# Side-chain substitutions in a minibinder against a sponge RING finger protein

The target is RING finger protein 151-like from Sycon ciliatum, possibly a single domain of it: MAEYPEQAAALAAAEEALEAALALIARTTEEVELIAEATAALINKKKKAAENAPYPDEYTAMVTWPSNNMGGFDKEAFITPPAPELTCPVCRGVLRHPMRVVRCGHHFCHSCITEVLRRKEQCPMDRGSLSWNVLGDSNMQLEVDGSVKGRIGELLIMCERKVDGCTWTGPLSSYNAHVTRDHS

The starting design is a minibinder of 65 residues: MIKEYIKEIRRELRRKIKNKRALKDIDEFLFEVNFLFEYFGGGPYPEDYYKILDRFREEVLKIFS

Predicted complex (target, then binder):
């Protein structure tokens, strides 16, 4: 495990996702059972609320999404301005964990596109259908794009602790190692 | 490949579970596991990912048993 720190961290994230998913699914079952007697009233209320709920337009949602939570990297951290195709249209930052929509070729940060999918299973750029189902119609799928990941990993960045005196610069692909070695 | 195992699990769970919200949560989890495996290179720990999927399958079936 120590030999592959990023892979070990990803495995830990998968284990955390497992516990969260099981808890959510268990709550869904309990919610269905409780709703069995009150379902008609709740369905009618939910339907009326959804009819009147404002939806931000697709563009507004993309520009107001916080970039520092689970969005992309701050463009200002890069020594050379990144090419426009390496930016996420949702958060406007540099792609973090880029995923590509197979049908149209648009790229998004993993966190950005999964949050979009939780609200509506459509691509925010062309409104075409997307799916959580990794085995479905390829035109509805997202995939990891290793070429774009590699290009982003080669971009030279400054440490975010520059304001604290850190002078490190280097490829983004080396940044986590720097932080682990020099700031942990 | 982890996608083939996900395919088997998804097929089994969709046969036995009809709750649409649960099926969406199932697909969302399977998507996340596949992403982590593919993006970060799950190759060093493939058995651990299969164990996570096995446990997910078992626990979900218990919830709907």
């Amino acid at each position: 495990m120590a030999e592959y720190p990023e892979q070990a961290a990803a495995l830990a994230a998968a284990e955390e996702a497992l516990e969260a998913a099981l808890a959510l699914i268990a709550r869904t079952t309990e919610e269905v059972e409780l709703i069995a007697e009150a379902t008609a009233a709740l369905i009618n209320k939910k339907k009326k609320a959804a009819e009147n709920a404002p939806y931000p337009d697709e563009y507004t949602a993309m520009v107001t999404w916080p970039s520092n939570n689970m969005g992309g990297f701050d463009k200002e951290a890069f020594i050379t301005p990144p090419a426009p195709e390496l930016t996420c249209p949702v958060c406007r930052g540099v792609l973090r964990h880029p995923m590509r929509v197979v049908r149209c070729g648009h790229h998004f940060c993993h966190s950005c596109i999964t949050e979009v999918l939780r609200r509506k299973e459509q691509c925010p750029m062309d409104r075409g259908s997307l799916s959580w189902n990794v085995l479905g119609d390829s035109n509805m799928q997202l995939e990891v794009d290793g070429s774009v990941k590699g290009r982003i990993g080669e971009l030279l960045i400054m440490c975010e602790r520059k304001v604290d005196g850190c002078t490190w610069t280097g490829p983004l692909s080396s940044y986590n190692a720097h932080v682990t070695r020099d700031h942990s | 490949m982890i996608k083939e195992y996900i395919k088997e699990i998804r097929r089994e769970l969709r046969r036995k579970i009809k709750n649409k919200r649960a099926l969406k949560d199932i697909d969302e989890f399977l998507f996340e596991v596949n992403f982590l495996f593919e993006y970060f290179g799950g190759g060093p720990y493939p058995e651990d990912y299969y164990k996570i999927l096995d446990r997910f399958r078992e626990e979900v079936l218990k919830i709907f048993s």

The site combines a helical face of the target, including Leu18, Leu22 and Ile25, with strands bearing Met99, Leu142 and Val144 and a loop running through Trp132 to Leu135. The binder meets it with three helices. All structures and binding effects described here are computed, not measured. Each round modifies the best design so far, called the reference, and is compared with it.

Round 1. Leucine stands in place of the binder's Asn19, a loop residue that grazes target Thr28. The substitution is computed to be strongly unfavorable, and no reliable binding pose emerges. So marginal a contact cannot explain this, although asparagine may help shape the loop.

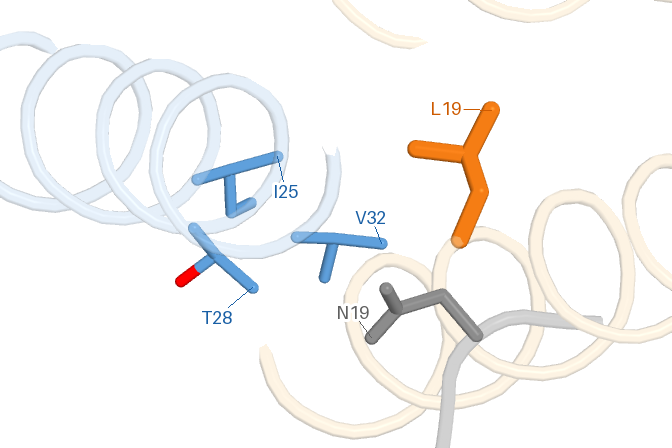
Leucine in place of Asn19, overlaid on the earlier design's pose, with the old side chain gray, the new one orange and target Ile25, Thr28 and Val32 blue. Here and below, any dashes link polar atoms that lie close in one sampled model; the discussion ignores those that don't recur across predictions.

Round 2. Glutamate replaces Ile6, which brushes target Val134 and Leu135 from the first helix. Leucine replaces Glu28, a second-helix residue that forms a salt bridge with target Arg118 and lies against Trp132. The pair underperforms badly in silico. The complex cannot be modelled confidently, and either change could be responsible.

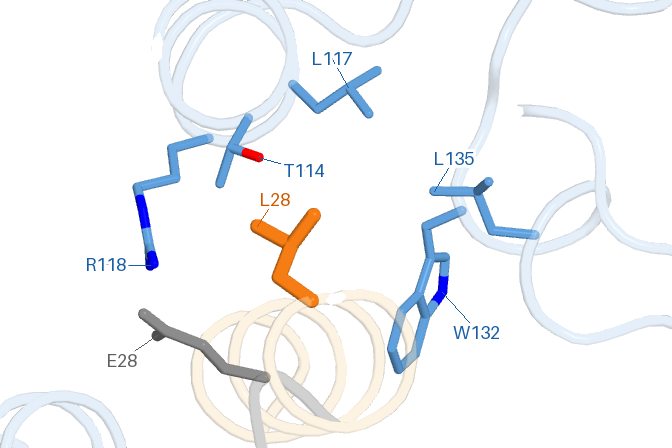
Leucine in place of Glu28, near target Arg118 and Trp132.

Round 3. Phenylalanine takes the place of Glu28, the partner of target Arg118 and Trp132. This variant is inferior by the score. Its placement is uncertain, perhaps because a rigid ring fits poorly beside the target's tryptophan.

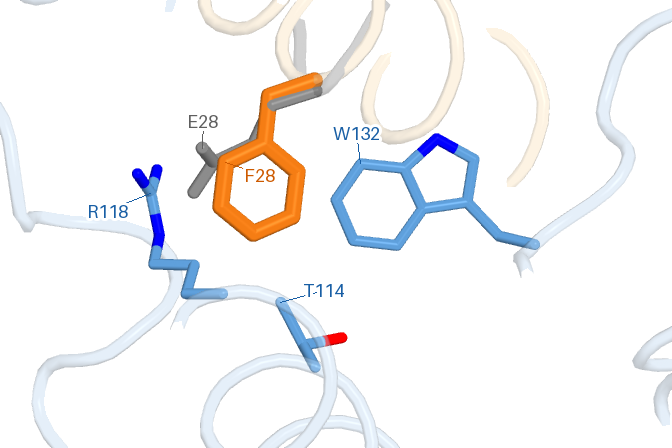
Phenylalanine in place of Glu28, with target Thr114, Arg118 and Trp132.

Round 4. The first helix receives tyrosine in place of Lys3, which scarcely reaches target Val134 and Leu135. The design is predicted to bind more weakly. Tyr3 rests on Leu135, but binder Leu36, Tyr39 and Tyr45 lose contact with target Ala13, Pro98 and Gln7, respectively. Accommodating the ring may shift the binder at their expense.

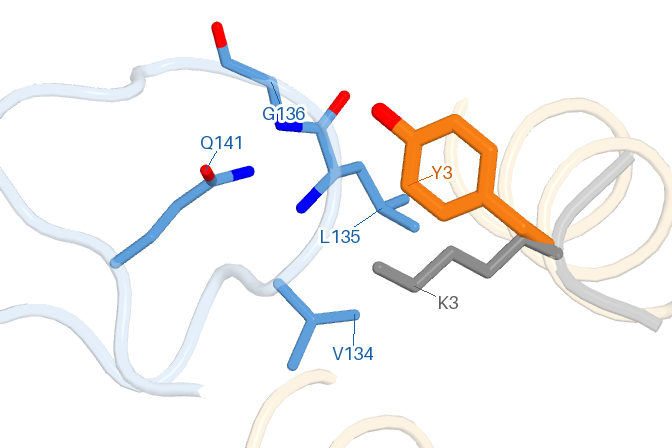
Tyrosine in place of Lys3, beside target Val134 and Leu135.

Round 5. In the second helix, leucine replaces Phe31, which sits among target Met99, Thr114, Trp132, Val134 and Leu142. Serine replaces Phe40, which contacts target Ala10 and His97 and hydrogen-bonds through the backbone to Gln7. The result is a far poorer predicted binder, without a dependable pose. Lost hydrophobic surface is a plausible cause, though the two effects cannot be separated.

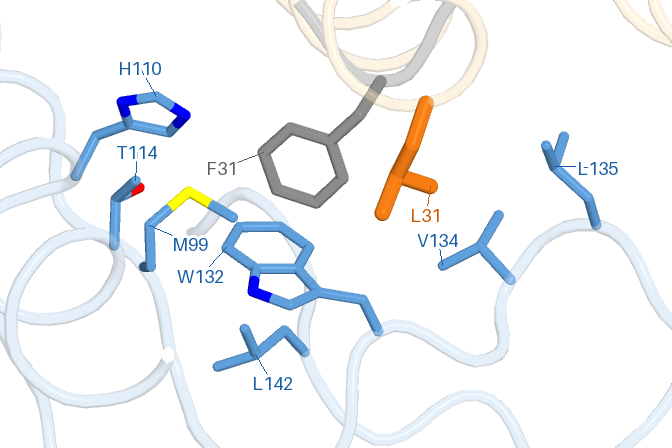
Leucine in place of Phe31, among target Met99, Trp132, Val134 and Leu142.

Round 6. Leucine replaces Asn34, a second-helix neighbor of target Val134. Glutamine replaces loop residue Tyr45, which covers target Tyr4, Gln7, Ala8 and Leu11 and hydrogen-bonds to the Met1 backbone. Together they are computed to be highly unfavorable, leaving the pose unresolved. Removing the ring's broad contact may matter, but Leu34 could also contribute.

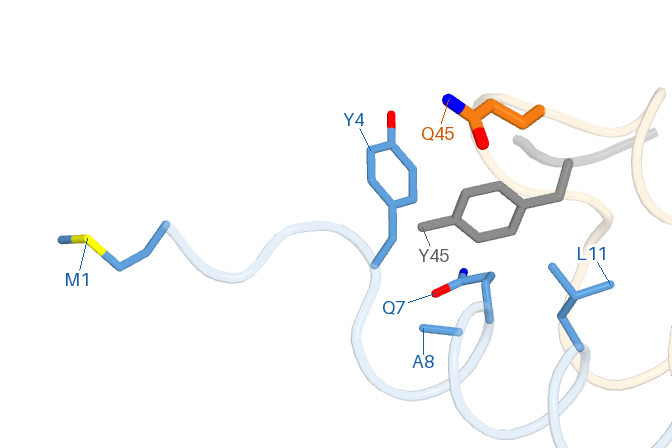
Glutamine in place of Tyr45, near target Met1, Tyr4, Gln7 and Leu11.

Round 7. The second helix takes lysine in place of Arg21, which leans on target Thr28, and isoleucine in place of Glu28, which meets target Arg118 and Trp132. The variant is about level with the reference by the score and is not retained. Ile28 lies against target Trp65 and Trp132, while Lys21 makes no lasting contact and binder Asp25 leaves target Leu24. Gains and losses may cancel.

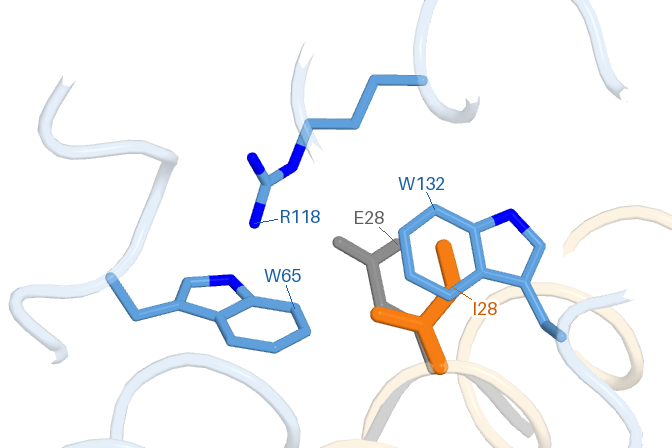
Isoleucine in place of Glu28, with target Trp65, Arg118 and Trp132.

Round 8. Tyrosine is tried in place of Glu28, again beside target Arg118 and Trp132. Binding is predicted to be much weaker, and no trustworthy pose results. Taken with phenylalanine, this suggests that the position lacks room for an aromatic ring.

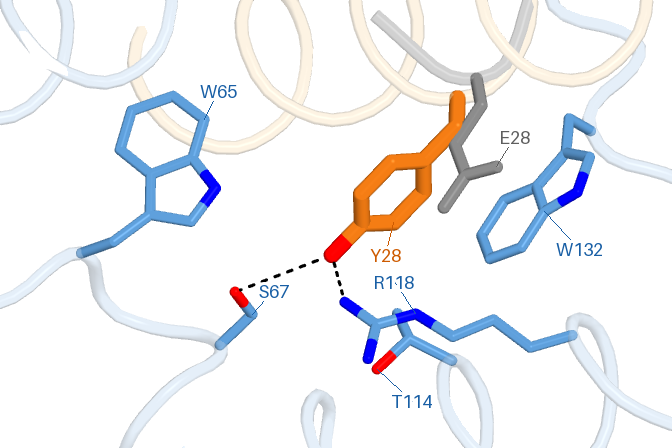
Tyrosine in place of Glu28, near target Trp65, Thr114, Arg118 and Trp132.

Round 9. Histidine replaces Arg10, which rests on target Asn133 and hydrogen-bonds to it from the first helix. The substitution is computed to be roughly neutral, so the reference stands. His10 keeps the bond and, along with binder Arg11, reaches target Leu135, while binder Phe31 and Asn34 lose target Val134. Hydrogen bonding may matter more here than charge.

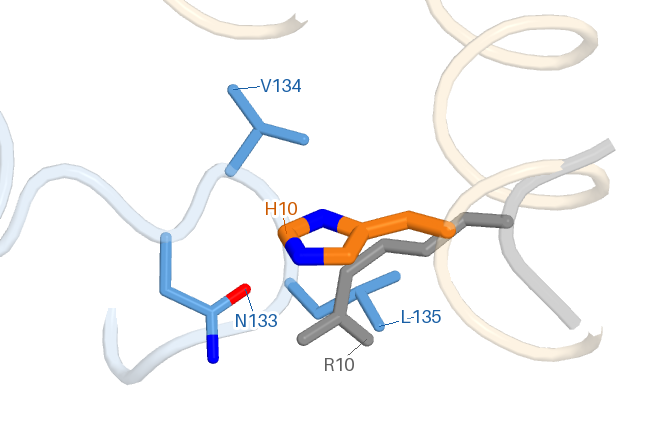
Histidine in place of Arg10, beside target Asn133, Val134 and Leu135.

Round 10. Isoleucine alone is put in place of Glu28, the neighbor of target Arg118 and Trp132. The design outperforms the reference in silico and succeeds it. Ile28 gives up the salt bridge but stays against Trp132, where a compact, branched hydrocarbon probably fits better than a carboxylate or a ring. By comparison, Lys21 appears to have offset this benefit in round 7.

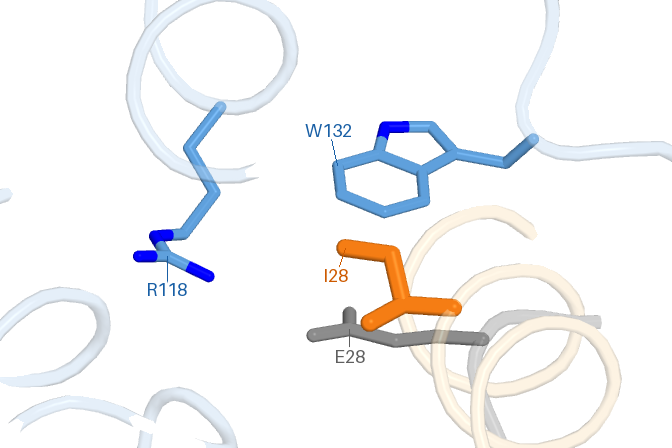
Isoleucine in place of Glu28, with target Arg118 and Trp132.

Round 11. Valine replaces Phe40, which in this reference contacts target Ala10 and bonds through the backbone to Gln7. Predicted binding is essentially unchanged, and phenylalanine stays. Val40 loses the bond but nestles against target Glu6, Gln7 and Ala10, and target Trp65 trades binder Glu32 for Phe35 and Tyr39. A smaller hydrophobic group seems sufficient here.

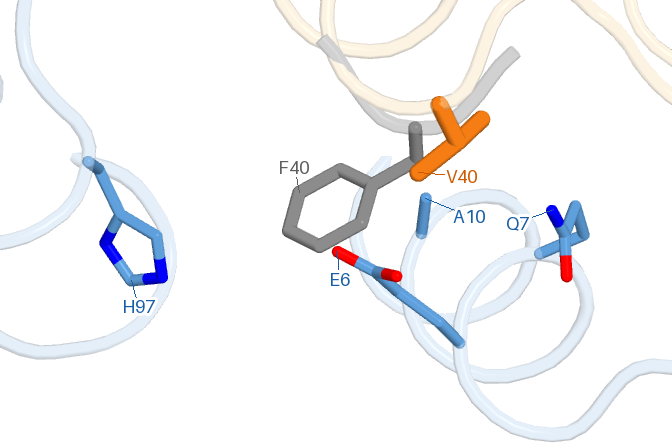
Valine in place of Phe40, near target Glu6, Gln7 and Ala10.

Round 12. Aspartate replaces Asn19, at the fringe of target Thr28. Valine replaces Tyr39, which lies along target His97, Val144 and Lys149 from the second helix and forms a backbone hydrogen bond with Lys149. The combination is a poorer predicted binder. Asp19 has no persistent contact and Val39 keeps only Val144, a loss that a new salt bridge from binder Asp25 to target Arg118 apparently does not repay. Either substitution may bear the cost.

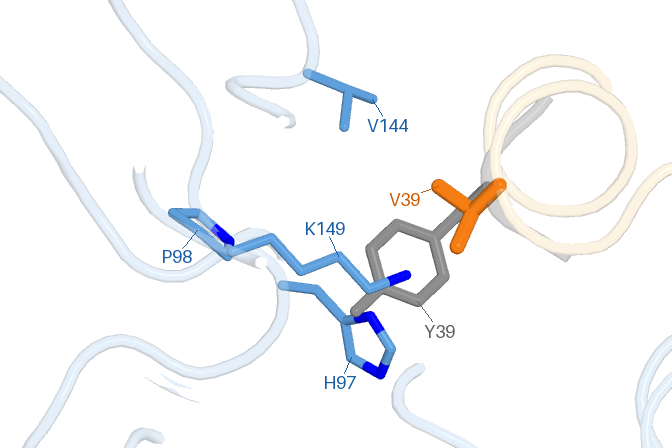
Valine in place of Tyr39, with target His97, Val144 and Lys149.

Round 13. Arginine replaces Lys3, at the edge of target Val134 and Leu135, and leucine replaces Asp25, which faces target Leu24 and Ile25 from the second helix. The pair is superior by the score, and both are carried forward. Arg3 hydrogen-bonds to the target's Val134 backbone, and Leu25 keeps aspartate's nonpolar neighbors, which should suit it better. Binder Lys24 gains a salt bridge with target Glu121, and binder Asp27 reaches target Trp132 and Asn133. Neither substitution can be credited alone.

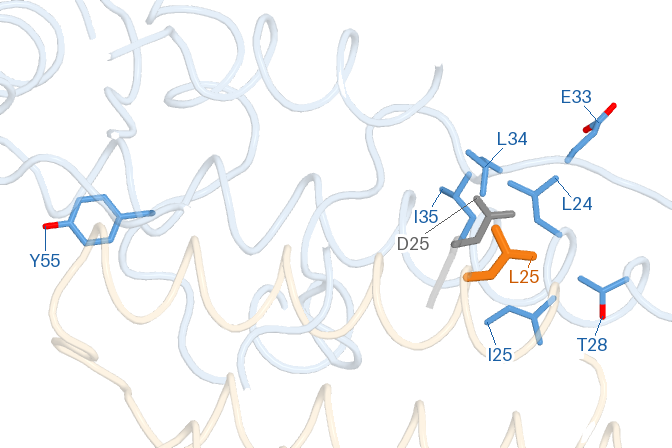
Leucine in place of Asp25, near target Leu24, Ile25 and Thr28.

Round 14. Proline replaces loop residue Gly43, whose backbone hydrogen-bonds to target Gln7, and methionine replaces Ile63, which meets target Ala26 from the third helix. This design underperforms in silico. Met63 spreads over target Leu22, Ile25 and Ala26, but Pro43 only skims Gln7, and binder Tyr49 also loses its bond to that residue. Proline's constrained backbone, which lacks an amide hydrogen, may be responsible, though methionine is not tested separately.

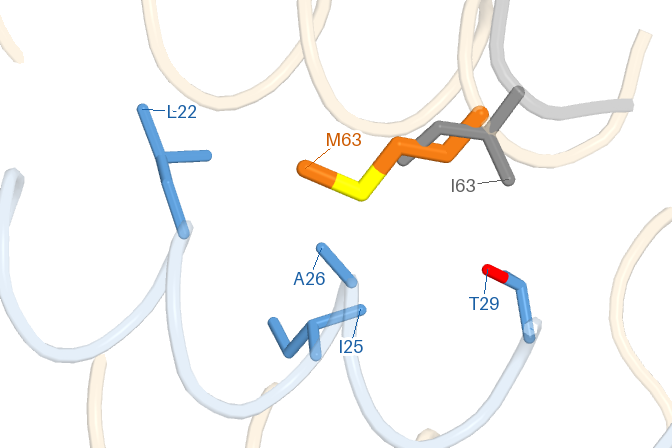
Methionine in place of Ile63, beside target Leu22, Ile25 and Ala26.

Round 15. Tryptophan stands in place of Phe31, which is surrounded by target Met99, Trp132, Val134 and Leu142. The variant is far inferior by the score and cannot be positioned with confidence. The larger ring probably overfills a pocket that phenylalanine fits closely.

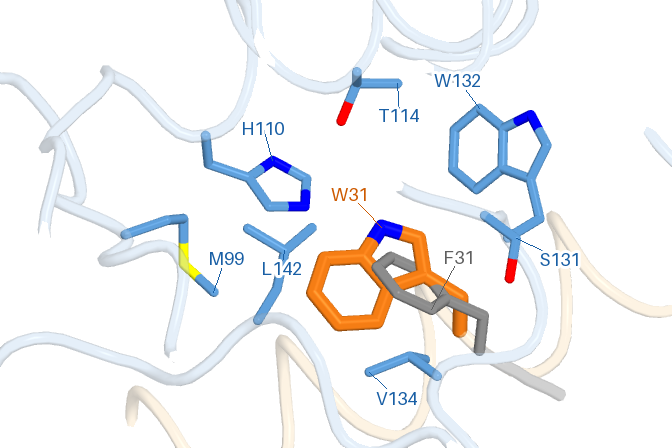
Tryptophan in place of Phe31, among target Met99, Trp132, Val134 and Leu142.

Round 16. Arginine replaces Lys7, which lies on target Leu135 from the first helix. The design is predicted to bind more tightly and becomes the reference. Arg7 keeps that contact, binder Ile6 joins it, and binder Arg3 gains a hydrogen bond to target Gln141, although binder Phe40 loses target Glu3. The benefit may be indirect, arising from better seating of the helix.

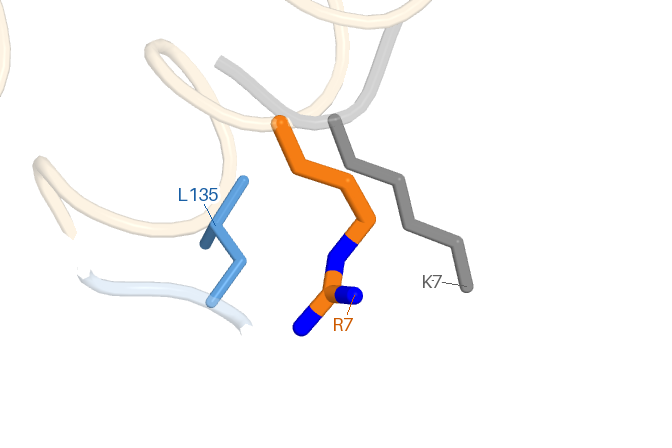
Arginine in place of Lys7, beside target Leu135.

The best design carries Arg3, Arg7, Leu25 and Ile28. It is a far better predicted binder than the starting design, and its interface is modelled with confidence: MIREYIREIRRELRRKIKNKRALKLIDIFLFEVNFLFEYFGGGPYPEDYYKILDRFREEVLKIFS

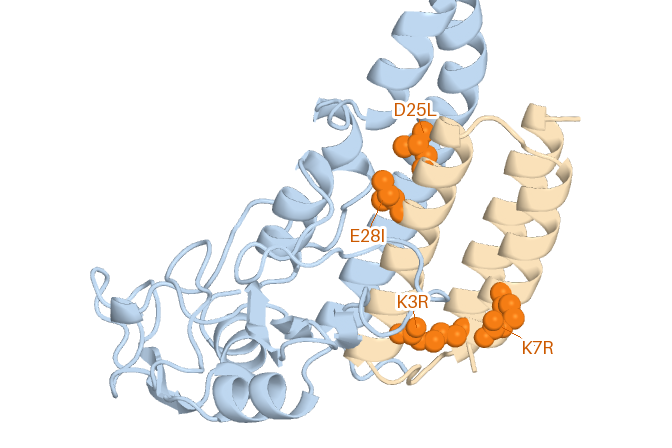
The final complex, with the target pale blue, the binder pale orange and the side chains that differ from the start as orange spheres.

The predictions favor a hydrophobic second helix fitted closely to the target. Binder position 31 is best left as phenylalanine in the pocket of Met99, Trp132, Val134 and Leu142, and position 28 prefers isoleucine against Trp132. Leu25 against target Leu24 and Ile25, and Tyr39 along target His97, Val144 and Lys149, are also favored, though both were varied only alongside another substitution. Position 40 accepts phenylalanine or valine. Binder Phe29, Phe35 and Phe56 supply further modelled packing but remain untested.

Along the target loop from Asn133 to Leu135, the computed preference is for arginine at binder positions 3 and 7 (the former introduced together with Leu25) and a hydrogen-bonding side chain at 10. The predictions discourage aromatic rings at 28, tryptophan at 31, tyrosine at 3, leucine at 19 and, less directly, lysine at 21 and proline at 43.